# Reading the interface of a desampylase minibinder, change by change

The target is desampylase from Pyrococcus furiosus. Its binding site is a hydrophobic patch, bordered by glutamates on one side and a basic stretch on the other.

Target sequence: MPSSSKSDFSFSTLIIPQHYLRAILKVVSSSSVEVCGFLFGKENRVLKVRFIRNRLNSPVEFEMDPEEMLKALEEAEQENLEVVGIFHSHIACPPIPSGKDLEGMKRWPVIWLIVNEKGEYKAWILSEKNKISEVKIVVE

Starting binder, 68 residues: SEQQRLVARARRIMASYEREGLLSASADFMFRFIEGIADGPKDEEVIRRFVQLLEARFARDFAEAARQ

Predicted starting complex, target first:
């Protein structure tokens, strides 16, 4: 099988425009459930944020709606954008991967941006040896 | 089943990526998503559209590589 994407191996940073980060944090601060979505762009640079409905509608876990995921990926392909990462929120928890998050990261070993309602945020990636590494965030 | 045939198509695309030494983060994501939903009860139409998206992405990646 092909290796994990080059982005998993090549990147120690996530570059995100300030206005996108602010938009995510604003939505998260007013949500009673976990928020999630895509970070689209090129390599480690975010060029578009796409919120996806959390089909679980839960304050403690998330699952992106498959139909909205498909639409978002189709749109990204038309714009020549790639999946840089995904994001989701925590409620009343630090922005550190939970056990459930680790299971998801094994399935989708892209950059995971985790934020919380207090405006804290961190980015994470899972290595080929399933070790968590923090990805430094550069806000531009 | 049609679902199994669709997953087999996706696997053949991933094998082609491996032979060519081409892989994009989006293609890898699409394939992993297809694999995940193929293990449970799921709409064949959603799977078909994801496979078509993956096929189109490979064609684009291959064409771009050929120009270089």
């Amino acid at each position: 099988m092909p290796s994990s994407s080059k982005s998993d191996f090549s990147f120690s940073t996530l570059i995100i425009p300030q206005h996108y980060l602010r938009a995510i944090l604003k939505v998260v601060s007013s949500s009673s459930v976990e928020v999630c979505g895509f970070l689209f762009g090129k390599e480690n640079r975010v060029l578009k944020v796409r919120f996806i409905r959390n089909r679980l509608n839960s304050p403690v876990e998330f699952e992106m709606d498959p139909e909205e995921m498909l639409k978002a990926l189709e749109e990204a392909e038309q714009e020549n954008l790639e999946v840089v990462g995904i994001f989701h929120s925590h409620i009343a928890c630090p922005p550190i991967p939970s056990g459930k998050d680790l299971e998801g990261m094994k399935r989708w070993p892209v950059i995971w941006l985790i934020v919380n309602e207090k405006g804290e945020y961190k980015a994470w990636i899972l290595s080929e040896k399933n070790k968590i590494s923090e990805v430094k965030i550069v806000v531009e | 089943s049609e679902q199994q045939r669709l997953v087999a198509r996706a696997r053949r695309i991933m094998a082609s990526y491996e032979r060519e030494g081409l892989l994009s983060a989006s293609a890898d994501f699409m394939f992993r998503f297809i694999e995940g939903i193929a293990d449970g009860p799921k709409d064949e139409e959603v799977i078909r559209r994801f496979v078509q998206l993956l096929e189109a992405r490979f064609a684009r990646d291959f064409a771009e590589a050929a120009r270089q």

The binder docks mainly through helices 2 and 3. Helix 2 covers target F38, M69, V83 and W108, while helix 3 lies against target L70 and L73 and pairs arginines with nearby glutamates.

All structures and binding outcomes here are computed, and none has been measured. Each mutant changes the binder and is compared with the parent sequence, meaning the best design so far.

## 1. F29V

The predicted binding of F29V parallels that of the parent sequence, which stays. On helix 2, F29 reaches target F38, M69, L73, V83 and W108, while valine keeps only V83. The binder shifts and its R32 and F33 pick up contacts, which may compensate.

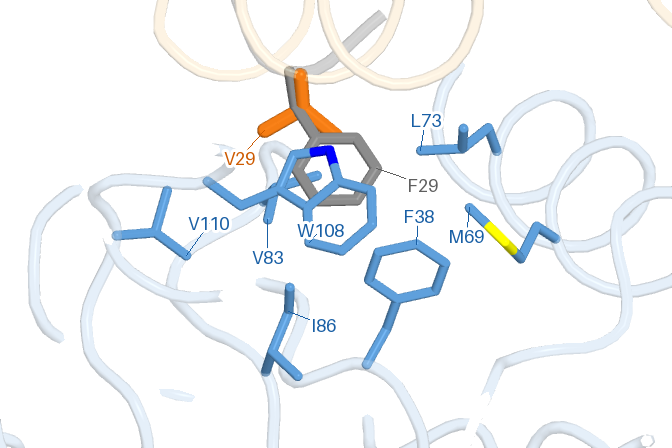
F29V, with the old side chain gray, the new one orange and target residues, including F38 and V83, blue. Only one of the repeated predictions is pictured each time, with dashes for its possible hydrogen bonds; the discussion ignores those that don't recur across predictions.

## 2. A25H+S26T+G36R

A25H+S26T+G36R is predicted to be a far better binder and becomes the parent sequence. All three changes lie on helix 2. T26 keeps serine's hydrogen bond to the target V83 backbone, packs against that residue and also bonds to target E82.

Where glycine offered almost nothing, R36 forms a salt bridge with target E63 and lies against R107 and W108. H25 makes no lasting contact. Both ends of the helix seem better anchored, but no single change can take the credit.

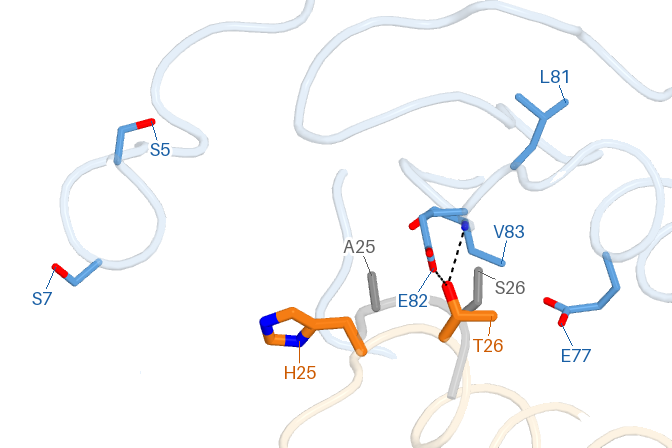
S26T and A25H near target E82 and V83.

## 3. F29M+R32I+F33W

Taken as a whole, F29M+R32I+F33W is expected to bind far less tightly. M29 leaves target F38, M69, V83 and I86, and I32 loses arginine's hydrogen bonds to the target backbone at K106 and R107. The bulkier W33 reaches target E63. The binder moves and its T26 loses both hydrogen bonds, suggesting that helix 2 is unseated.

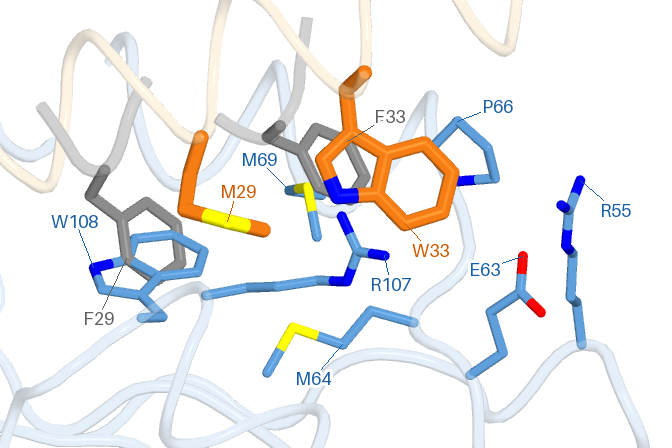
F29M and F33W beside target P66, M69 and W108.

## 4. F33L

The modelled grip of F33L tightens slightly, and the change carries forward. Phenylalanine touches target P66, M69 and W108, but leucine touches only M69. A smaller hydrophobic side chain may fit more easily here, though the contacts do not explain the gain.

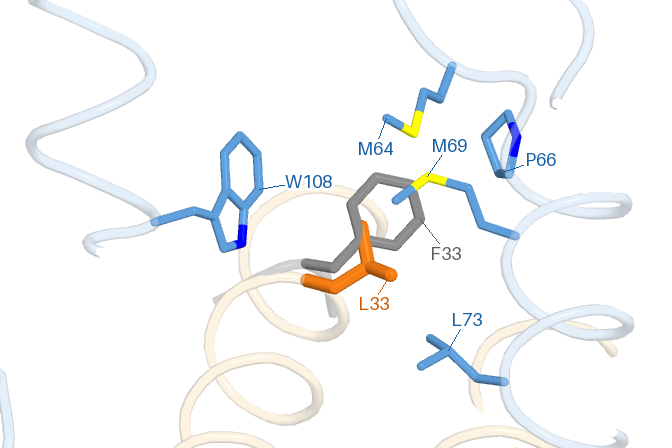
F33L facing target P66, M69 and W108.

## 5. F29V+K42R+D43Y

F29V+K42R+D43Y leaves the predicted hold far looser. V29 gives up target F38, M69 and I86, and binder R36 stops packing against target R107 and W108. In the binder's loop, Y43 gains a hydrogen bond to target R55, but R42 brings a like charge near it. Lost packing may outweigh the new bond.

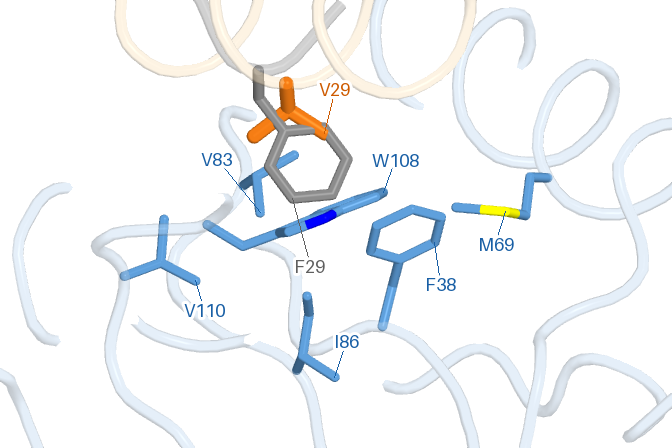
F29V among target F38, M69, I86 and W108.

## 6. T26Y+R36D+I37M

Against the parent sequence, T26Y+R36D+I37M sharply lowers computed affinity. Y26 loses the hydrogen bonds to target E82 and V83, and M37 only grazes target P66, where isoleucine packed. The binder shifts, pulling its F29 off much of the patch. A new salt bridge from D36 to target R107 apparently cannot compensate.

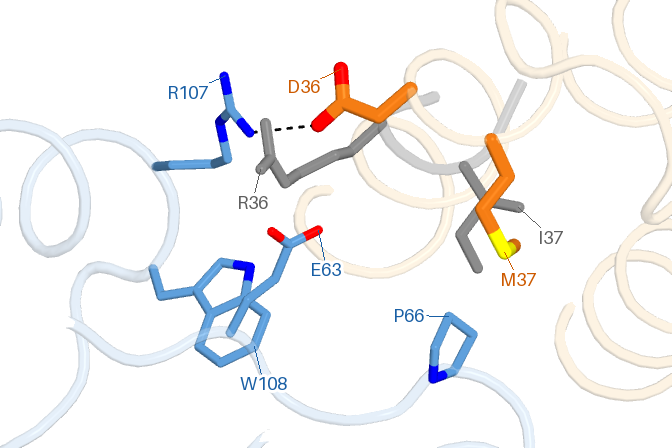
R36D and I37M near target P66 and R107.

## 7. I13L+F29V+R36L

I13L+F29V+R36L underperforms the parent sequence in predicted binding. V29 trades target M69, V83 and I86 for L73, and L36 only brushes target R107 and W108, where arginine packed. Position 13, on helix 1, stays off the interface. Thinner packing along helix 2 is a plausible cause.

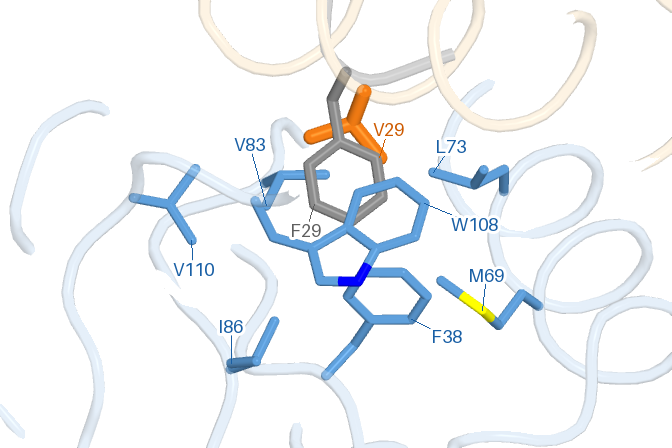
F29V beside target F38, L73 and W108.

## 8. K42R+D43Y+F50L

K42R+D43Y+F50L is predicted to be a better binder, and all three changes carry forward. Unlike aspartate, Y43 engages the target, bonding to R55 and resting on P66, although binder R42 again approaches a like charge. On helix 3, L50 keeps target L70 but releases M69 and L73.

Mutant 5 has the same loop changes, so the outcome seems to depend on the accompanying side chains at binder positions 29 and 50.

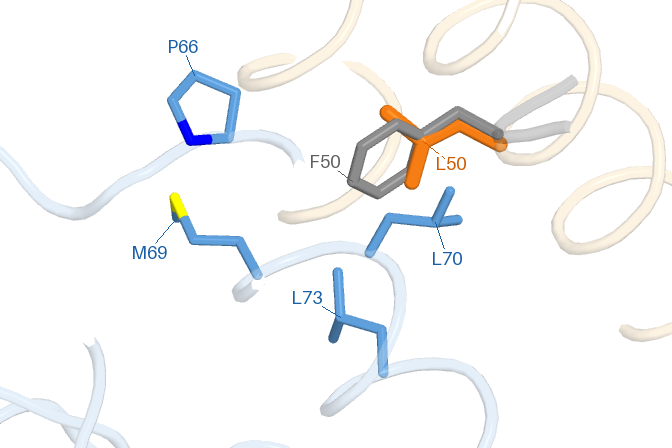
F50L opposite target M69, L70 and L73.

## 9. T26E

Taken alone, T26E is expected to bind less tightly. Glutamate keeps the backbone bond to target V83 but loses the bond to E82. It also puts negative charge beside target E77 and E82, so repulsion is a likely cost.

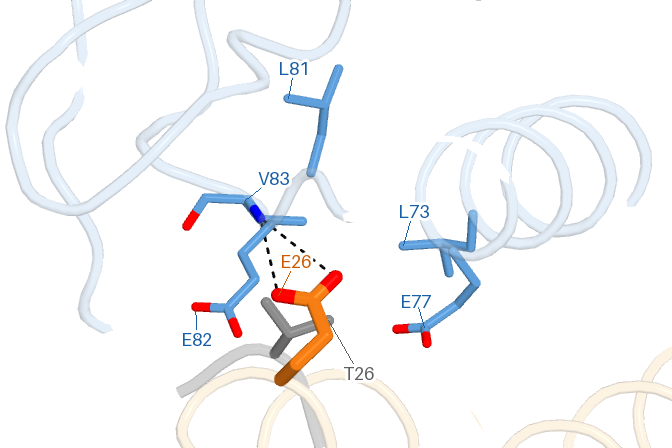
T26E near target E77, E82 and V83.

## 10. F29V

The modelled grip of F29V neither tightens nor loosens, and F29 stays. Valine retains target F38, V83 and W108 while losing M69 and I86. This sequence differs from mutant 5 only in having L50, so with valine at 29, the predictions clearly prefer leucine to phenylalanine at 50.

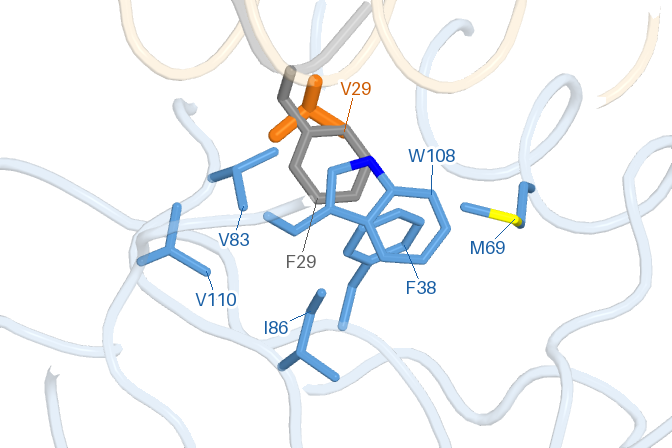
F29V facing target F38, V83 and W108.

## 11. I13L+F29V+R36H

I13L+F29V+R36H leaves the predicted hold as it was and is not kept. V29 touches only target F38 and W108, and L13 makes no steady contact. H36 replaces a like-charge encounter with hydrogen bonds to target E63 and R107, yet the combination brings no net gain.

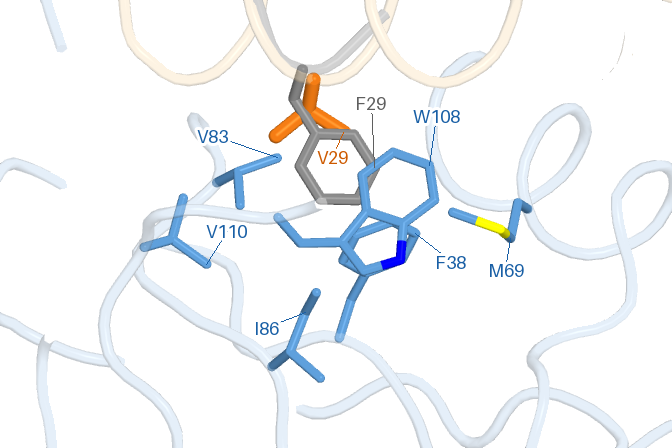
F29V near target F38 and W108.

## 12. R42D

R42D keeps computed affinity at baseline, so the parent sequence stands. Aspartate removes the positive charge near target R55 but forms no lasting contact. That repulsion probably costs little in this loop.

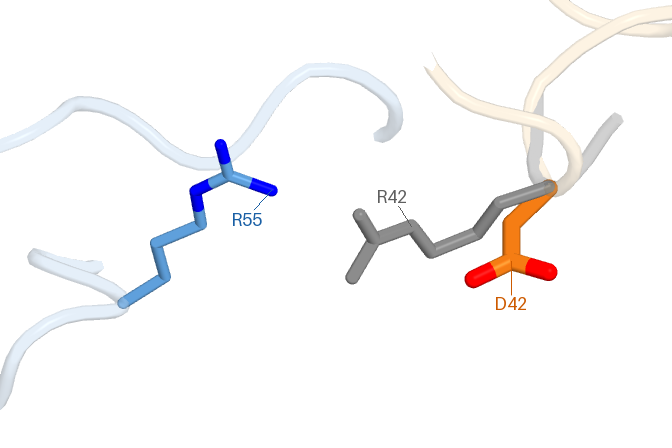
R42D and target R55.

## 13. F29V+R36L+R42Q

F29V+R36L+R42Q matches the parent sequence in predicted binding without replacing it. V29 meets target F38, L73 and W108, L36 packs against target R107, and Q42 has no steady partner. Mutant 7 shares F29V+R36L, so tolerance for that pair appears to depend on the surrounding sequence.

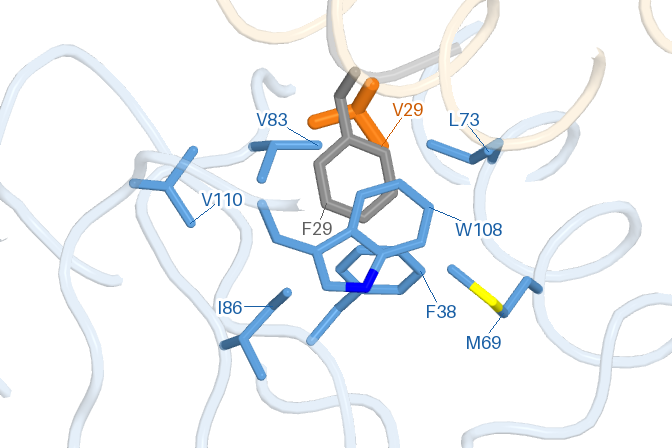
F29V among target F38, L73 and W108.

## 14. R57V

R57V is predicted to be a neutral change and is not kept. Valine rests against target E77 but gives up the salt bridges to E77 and E82. These helix 3 charge pairs seem dispensable, perhaps because water competes for them.

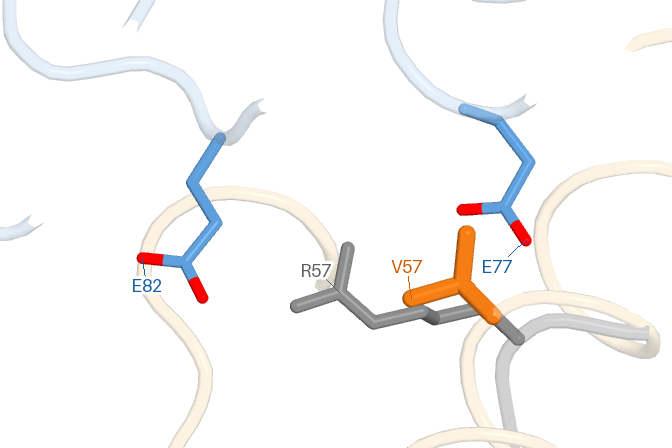
R57V beside target E77 and E82.

## 15. H25P+F29V+R36F

H25P+F29V+R36F is expected to bind about as tightly as the parent sequence, which stays. F36 packs against target E63 and R107, and V29 keeps target F38, V83 and W108. P25 just grazes the target, and may be tolerated because it sits near the start of its helix.

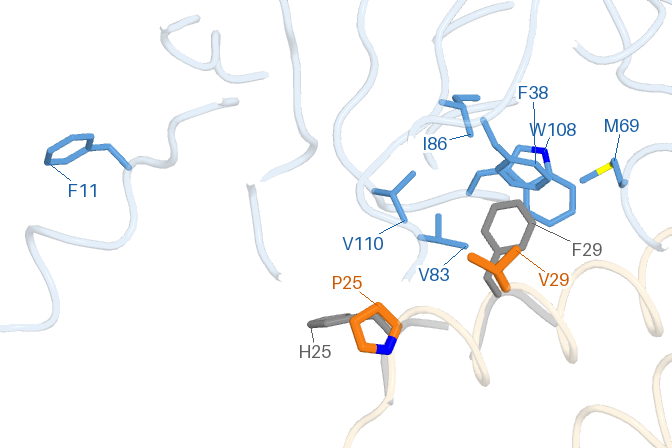
F29V and H25P near target F38, V83 and W108.

## 16. R57K

The modelled grip of R57K is unchanged, and R57 stays. Lysine preserves the positive charge and the salt bridges to target E77 and E82, as befits a conservative change at a tolerant position.

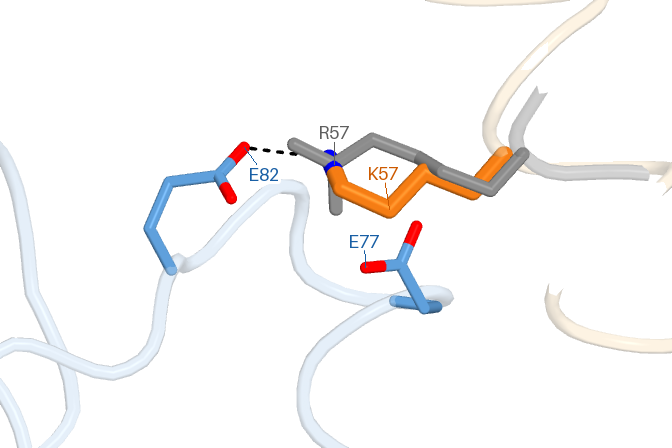
R57K facing target E77 and E82.

## 17. R32Y+R42W+L53Q

R32Y+R42W+L53Q leaves the predicted hold much looser. Y32 packs against the target but loses the backbone bonds at K106 and R107. On helix 3, polar Q53 keeps target E74 while losing L73 and E77. W42 finds target P66 and E67, and the binder shifts. Any of the three could contribute.

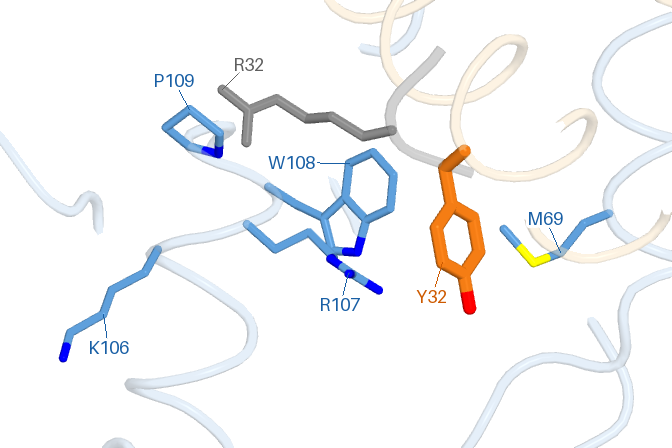
R32Y beside target M69, R107 and W108.

## 18. R32Q+Y43F+E64R

R32Q+Y43F+E64R keeps computed affinity at baseline and is not adopted. Q32 loses arginine's backbone bonds but packs against target R107 and W108. F43 drops the bond to target R55 while staying on P66, and R64 only skims target N80. The lost hydrogen bonds therefore seem optional.

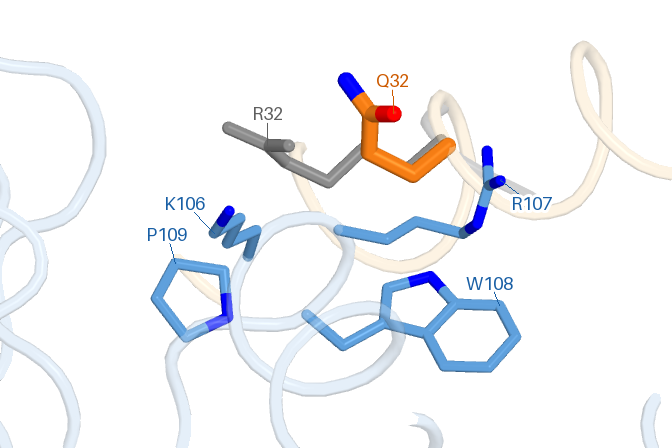
R32Q near target K106, R107 and W108.

## What this target wants from a binder

The best design overall is mutant 8, which carries A25H+S26T+F33L+G36R+K42R+D43Y+F50L and is predicted to bind far better than the start.

Final sequence: SEQQRLVARARRIMASYEREGLLSHTADFMFRLIERIADGPRYEEVIRRLVQLLEARFARDFAEAARQ

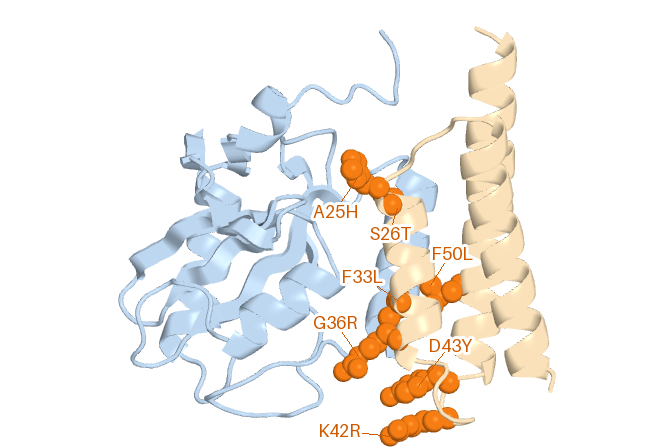
The final complex, with the target pale blue, the binder pale orange and side chains that differ from the start as orange spheres.

On binder helix 2, the predictions favor a small, neutral hydrogen-bonding residue at 26, with threonine engaging target E82 and V83. Hydrophobic residues at 29 and 33 cover the patch around target M69 and W108. Leucine has a slight edge at 33, and valine can replace phenylalanine at 29 in several backgrounds. Position 36 accepts varied side chains that still pack against target R107.

Further along, the favored designs put an aromatic ring at 43 over target P66 and leucines at 50 and 53 against target L70 and L73. Binder R49 and R60 pair with target E74 and E77, though neither is varied here. Positions 42 and 57 tolerate the single changes tried.

The predictions argue against negative charge at 26. They also disfavor combinations that displace helix 2 from its hydrogen bonds and hydrophobic patch, even when new contacts form elsewhere.